# Designing a minibinder for a plasmid stabilization protein

The surface this binder covers is built mainly from two helices, where nonpolar side chains lie among charged ones, and a strand near the start of the chain. It belongs to a plasmid stabilization system protein from Alteromonadaceae. None of the binders here has been made or assayed, so every structure and outcome is computed rather than measured.

Target sequence: MPVYRLTNAADEDLEKIIRYGIRHFGESSAIEFYEGLLSVLNAITNSPDQYPFAFTAHEKFQKAVYESYAVFFVQKPEYIEITRVLRKENYNQLLD

Starting binder, 88 residues: MTDFEKFIENALELIKETGDEELIEKFDNIVKEVKEAGLEGIKIDPVTGNITDVEALSDKEKNKILAKLGFFYMNLRIEVKDKRKKEQ

Backbone model:
């Protein structure tokens, strides 16, 4: 019965993605993207151990790839914490 | 009250804050679609709108309906956030 929770940073990441998607591809395409994101979040909460680990100098986390984005998360005792949702070209600074 | 009913109340309060009467009809139509699909019992956080119902989200047609609901609420929160920033 694990659930997910977004950090403030991840929530802001999604806000930017949704605004960008609506502006550049339209509402219908943005809804389809969101539908796929829900499926990824559901898969993470259901089977989090299937996703690869990644590391910074100070943190250990996991990554699920969805289209041109990566969903970063950490397993907590009672929930999955979604820490960031970033485009591929943007998350290299996270890995530095 | 169920989590779904609390979610509806929260969403309607946010819609009222926007002053956009067209959002009420849009929301009512989505809620009707959710009810017609038998999804009133979904696991949804009434504040964030996060949907964590594994069985419902694994069904393609139910996921599509729930995505409409979640997307609407995400956009609603964005619109309210923008309005609040302008008032500061």
């Amino acid at each position: 019965m694990p659930v997910y929770r977004l950090t403030n940073a991840a929530d802001e990441d999604l806000e930017k993605i949704i605004r960008y998607g609506i502006r550049h591809f339209g509402e219908s395409s943005a809804i389809e993207f969101y539908e796929g994101l829900l499926s990824v979040l559901n898969a993470i909460t259901n089977s989090p151990d299937q996703y690869p680990f990644a590391f910074t100098a100070h943190e250990k986390f996991q990554k699920a790839v969805y289209e041109s984005y990566a969903v970063f998360f950490v397993q907590k005792p009672e929930y999955i914490e979604i820490t960031r949702v970033l485009r591929k070209e943007n998350y290299n600074q996270l890995l530095d | 009250m169920t989590d779904f009913e609390k979610f509806i109340e929260n969403a309607l309060e946010l819609i009222k804050e926007t002053g956009d009467e067209e959002l009420i009809e849009k929301f009512d139509n989505i809620v009707k679609e959710v009810k017609e699909a038998g999804l009133e019992g979904i696991k949804i956080d009434p504040v964030t709108g996060n949907i964590t119902d594994v069985e419902a989200l694994s069904d393609k047609e139910k996921n599509k309906i729930l995505a409409k609901l979640g997307f609407f609420y995400m956009n609603l929160r964005i619109e309210v956030k923008d309005k609040r920033k302008k008032e500061q």

The binder meets the target through a loop, its third helix and its fourth helix. Each trial makes two swaps in the binder, always starting from the best design so far.

## Around the target's E35 and L38

Trial 1 swaps K to R at position 64 and A to L at position 67, and the predicted result is a large loss of binding relative to the starting design. Both original residues sit in helix 4 and rest against target E35. The variant cannot be placed reliably on the target, so there are no new contacts to read. Leucine may crowd a space suited to alanine, though arginine could share the blame.

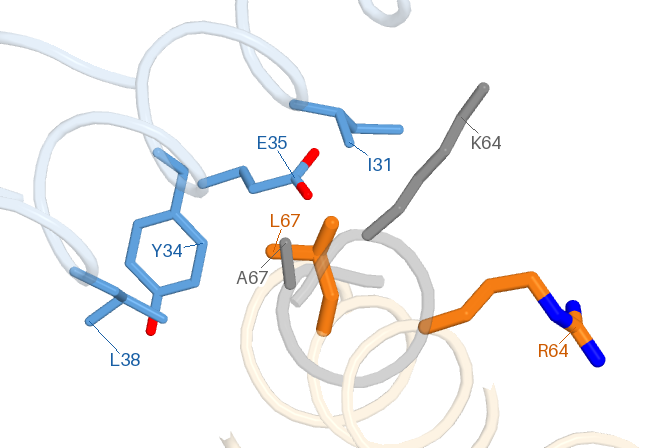
A to L at position 67 and K to R at position 64 beside target I31, Y34, E35 and L38, with old side chains gray, new ones orange and target residues blue. The close-ups each come from a single predicted structure, whose polar contacts are dashed; a bond that most other predictions lack is treated as absent in the text.

Trial 2, L to Y at position 57 and N to H at position 63, is predicted to benefit binding. In helix 3, position 57 shifts its contact from target N42 to L38. In helix 4, histidine keeps asparagine's hydrogen bond to target S39, adds one to the backbone of E35, and lies against E35, L38 and S39. A ring that both packs and hydrogen bonds plausibly suits this mixed patch, although neither swap is tested alone. Both carry forward.

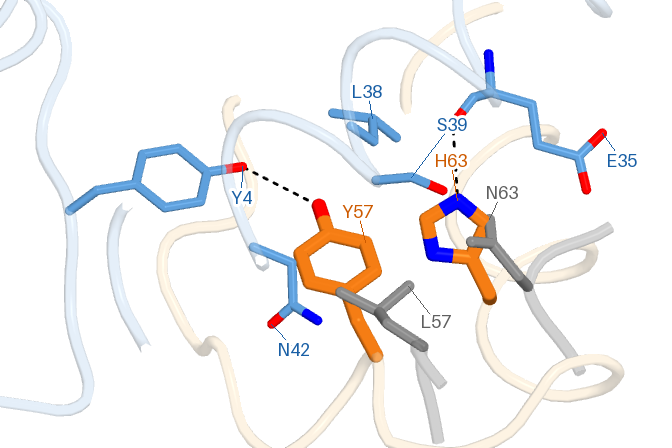
N to H at position 63 and L to Y at position 57, with target Y4, E35, L38, S39 and N42.

## Along helix 4 and the binder's loops

Trial 3 swaps I to V at position 42 and N to Y at position 75, and this variant is expected to bind more strongly than the best design so far. Loop position 42 has no lasting target contact with either residue. Binder N75 rests on target I22, whereas the tyrosine only grazes I22 and E27. The contacts do not explain the gain. Both swaps are kept.

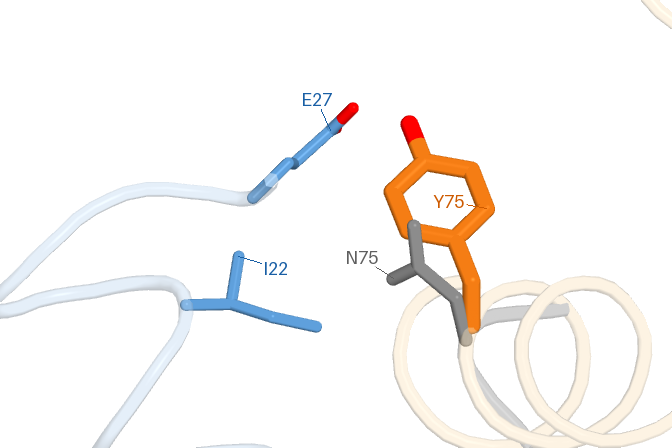
N to Y at position 75, with target I22 and E27.

Trial 4, A to G at position 67 and D to A at position 82, is computed to be unfavorable for binding. Glycine gives up the methyl group that meets target E35, and it tends to loosen helices. Alanine at 82 loses the salt bridges to target R19 and R23. Either loss could account for the result, and the pair is dropped.

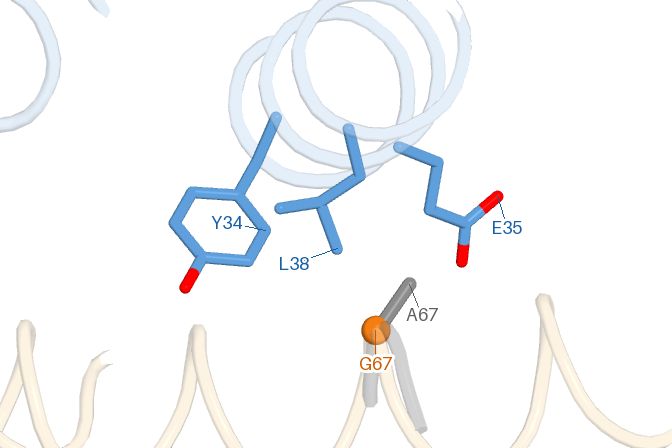
A to G at position 67, with target Y34, E35 and L38.

Trial 5 examines F to M at position 71 and R to K at position 77, and the result is a large loss in predicted binding. Binder F71 nestles among target I18, I22, A30, I31 and Y34; methionine reaches E27 but loses A30 and Y34. Lysine preserves arginine's salt bridges to target D11 and E15. That makes the missing aromatic ring the likelier cause, without proving it. Neither swap stays.

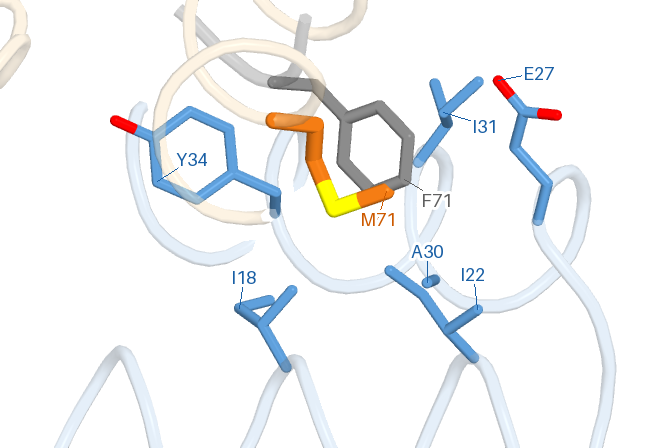
F to M at position 71, with target I18, I22, E27, A30, I31 and Y34.

Trial 6, T to D at position 52 and I to V at position 78, is predicted to be detrimental to binding. In the binder's loop, T52 lies against target Y4 and shares a backbone hydrogen bond with it, while aspartate touches only V3. In helix 4, the shorter valine keeps target R19 but loses I18. Each swap gives up a contact that might matter, and the pair is set aside.

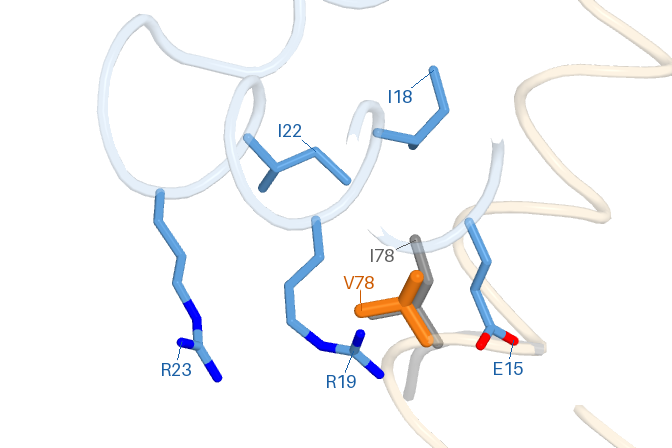
I to V at position 78, with target E15, I18, R19, I22 and R23.

Trial 7 swaps K to Q at position 64 and D to E at position 82, with binding expected to be on par with the best design so far. Position 64 only brushes target E35 before and after. Glutamate at 82 keeps the salt bridge to target R19 but not R23, suggesting that one bridge may suffice. The design is unchanged.

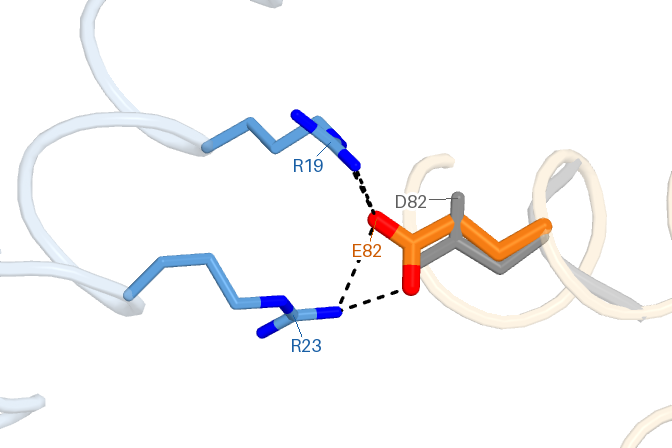
D to E at position 82, with target R19 and R23.

Trial 8, H to D at position 63 and Y to P at position 75, is modelled as highly unfavorable for binding. No dependable complex emerges, so the reasons are inferred from chemistry. Aspartate replaces the ring that engages target E35, L38 and S39 with a charge that could repel E35. Binder Y75 makes little contact, but proline there could disrupt helix 4 itself. Both swaps are discarded.

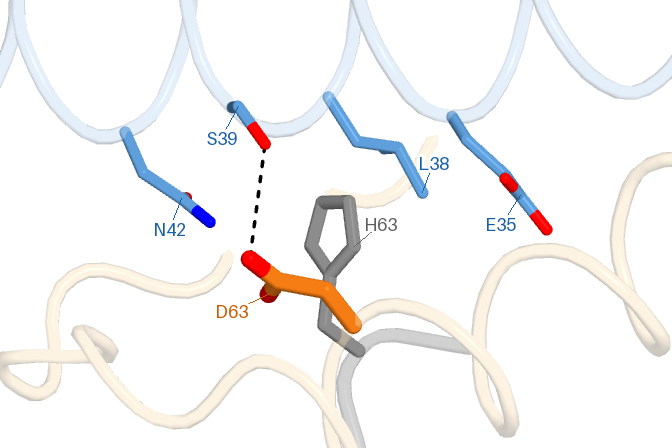
H to D at position 63, with target E35, L38, S39 and N42.

## Helix 3 and the flanks of helix 4

Trial 9 examines Y to A at position 57 and E to I at position 79, and predicted binding is level with the best design so far. Alanine trades tyrosine's packing against target L38 and N42 for a faint touch on N42. Isoleucine loses the salt bridge to target R23. Neither interaction appears essential, but the swaps are not adopted.

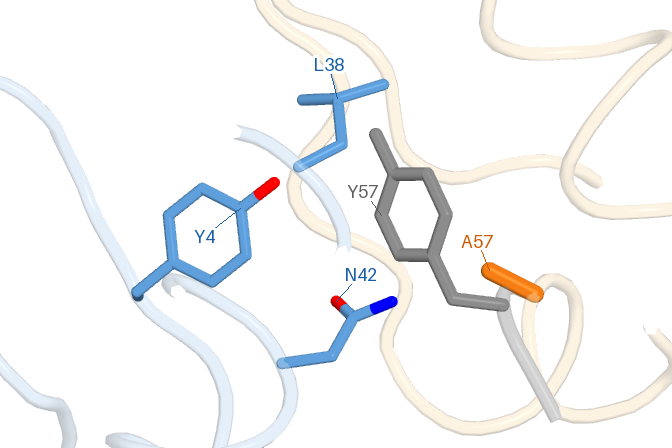
Y to A at position 57, with target Y4, L38 and N42.

Trial 10, E to H at position 55 and K to E at position 64, is predicted to be neutral for binding. Position 55 leaves target M1 and forms hydrogen bonds with N42 and N46. Glutamate at 64 brings a like charge near target E35. A gain and a penalty may cancel, or both may be small. Neither swap carries forward.

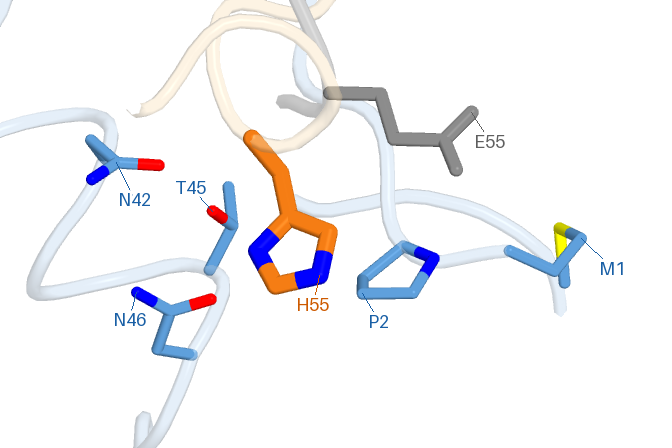
E to H at position 55, with target M1, P2, N42, T45 and N46.

Trial 11 swaps Y to L at position 57 and I to V at position 78, and the variant is expected to bind more strongly than the best design so far. The restored leucine only skims target Y4, L38 and N42, and valine again keeps R19 while losing I18. These thinner contacts do not explain the gain, but nearby adjustments might: binder S58 now hydrogen bonds to target N42, and binder Y75 settles against target E27. Both swaps are kept. Since valine also appears in trial 6, aspartate at 52 becomes the likelier cause of that loss.

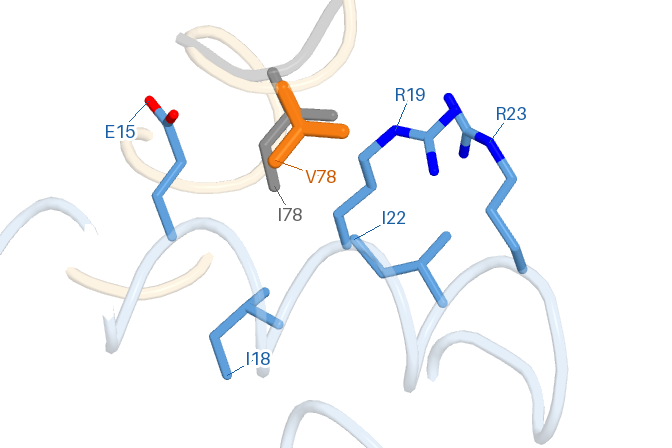
I to V at position 78, beside target E15, I18, R19, I22 and R23.

## Facing the target's two helices and its strand

Trial 12, Y to G at position 75 and V to I at position 78, is computed to be neutral for binding. Glycine loses tyrosine's contacts with target I22 and E27, while isoleucine adds E15 and I18 to valine's contact with R19. Packing gained at one position may offset packing lost at the other. The binder retains Y75 and V78.

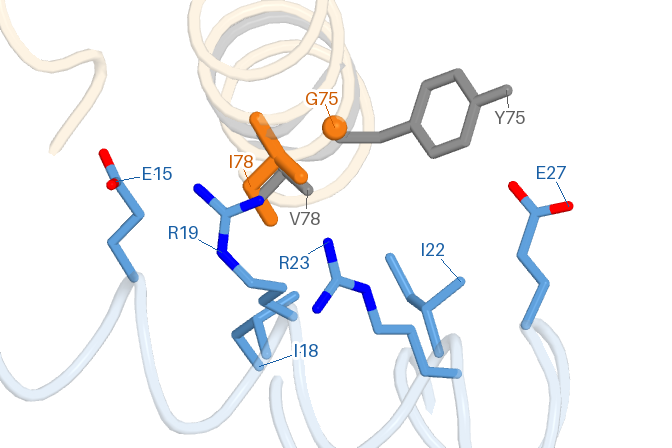
V to I at position 78 and Y to G at position 75, with target E15, I18, R19, I22 and E27.

Trial 13 examines M to F at position 74 and V to A at position 78, and the result is a loss in predicted binding. Phenylalanine keeps methionine's contacts with target L14, E15 and I18 and adds Y34, while alanine still touches R19. Those contacts alone do not explain the loss. Elsewhere, binder K81 comes close to the like charge of target R19, and binder Y75 leaves target E27, either of which may contribute. The pair is dropped.

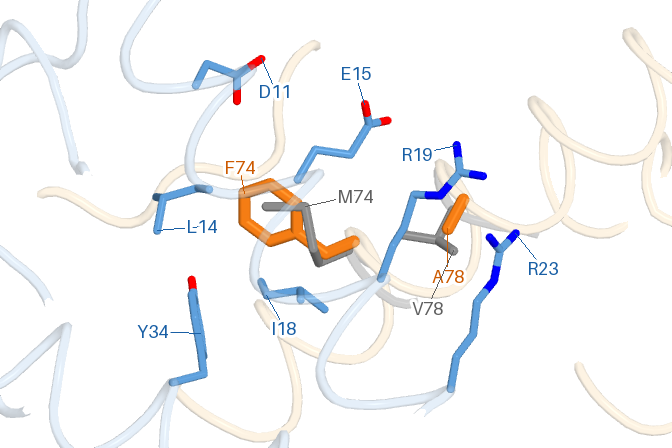
M to F at position 74 and V to A at position 78, with target L14, E15, I18, R19 and Y34.

Trial 14, K to R at position 64 and A to R at position 67, is predicted to harm binding. Binder R64 loses even lysine's light touch on target E35, while binder R67 spreads over target I31, Y34 and E35. More contact need not mean a better fit. Leucine, glycine and arginine at 67 all accompany losses, hinting that alanine's size suits this spot, though both larger residues come paired with R64. Neither swap stays.

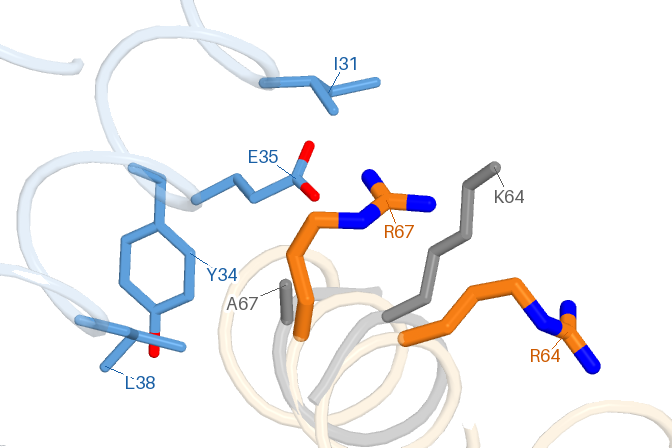
A to R at position 67 and K to R at position 64, with target I31, Y34, E35 and L38.

Trial 15 swaps Y to A at position 75 and V to I at position 78, and binding is expected to match the best design so far. Alanine loses target E27 and scarcely reaches I22, while isoleucine again covers E15, I18 and R19. As in trial 12, the tyrosine seems dispensable when isoleucine occupies 78. The design stays as it is.

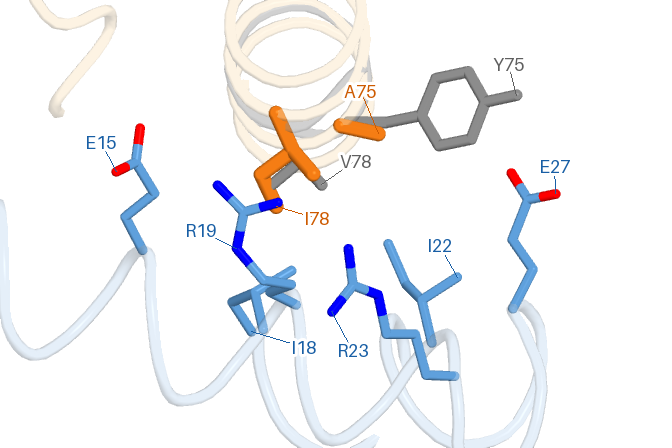
V to I at position 78 and Y to A at position 75, with target E15, I18, R19, I22 and E27.

Trial 16, I to K at position 51 and V to Q at position 78, is modelled as strongly unfavorable for binding. Loop position 51 loses its backbone hydrogen bond to target Y4, and binder T48, T52 and V54 lose their packing against target D11, Y4 and T45, respectively. Glutamine keeps the contact with target R19 and adds a hydrogen bond to the backbone of E15. This points toward a displaced loop, although a polar residue at 78 may also carry a cost. Both swaps are discarded.

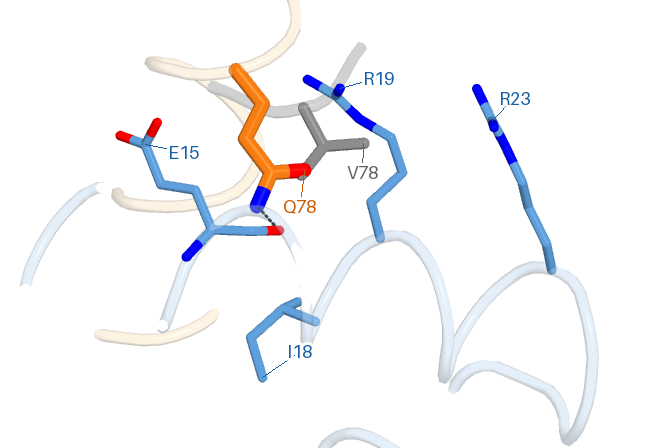
V to Q at position 78, with target E15, I18, R19 and R23.

## The whole interface

The best design overall comes from trial 11 and is predicted to bind far better than the start. It carries I to V at position 42, N to H at position 63, N to Y at position 75 and I to V at position 78.

Final binder: MTDFEKFIENALELIKETGDEELIEKFDNIVKEVKEAGLEGVKIDPVTGNITDVEALSDKEKHKILAKLGFFYMYLRVEVKDKRKKEQ

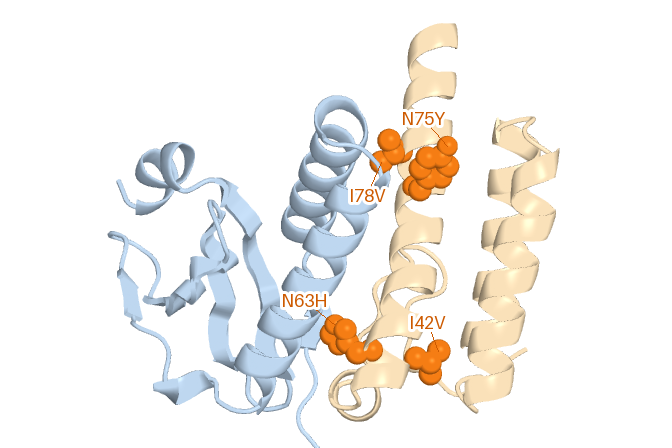
The final complex, with the target pale blue, the binder pale orange and side chains that differ from the start as orange spheres.

Because the swaps come in pairs, preferences at single positions remain inferences. The predictions favor an unbroken helix 4 with a nonpolar center: aromatic F71 among target I18, I22, A30, I31 and Y34, flexible M74 against target L14 and I18, small A67 beside target E35, and valine or isoleucine at 78. At one end, they favor histidine at 63 for packing and hydrogen bonds around target E35 and S39. At the other, complementary charges persist, with binder R77 and K81 facing the acidic patch of target D11 and E15, and an acid at 82 facing target R19. In the loop, they favor binder I51 and T52 holding the strand at target Y4.

Binder positions 55, 57, 75 and 79 appear more forgiving, and 64 tolerates glutamine or glutamate. The predictions argue against charges at 51 or 52, an acid at 63, glycine or bulk at 67, losing the ring at 71, pairing phenylalanine at 74 with alanine at 78, and proline within helix 4.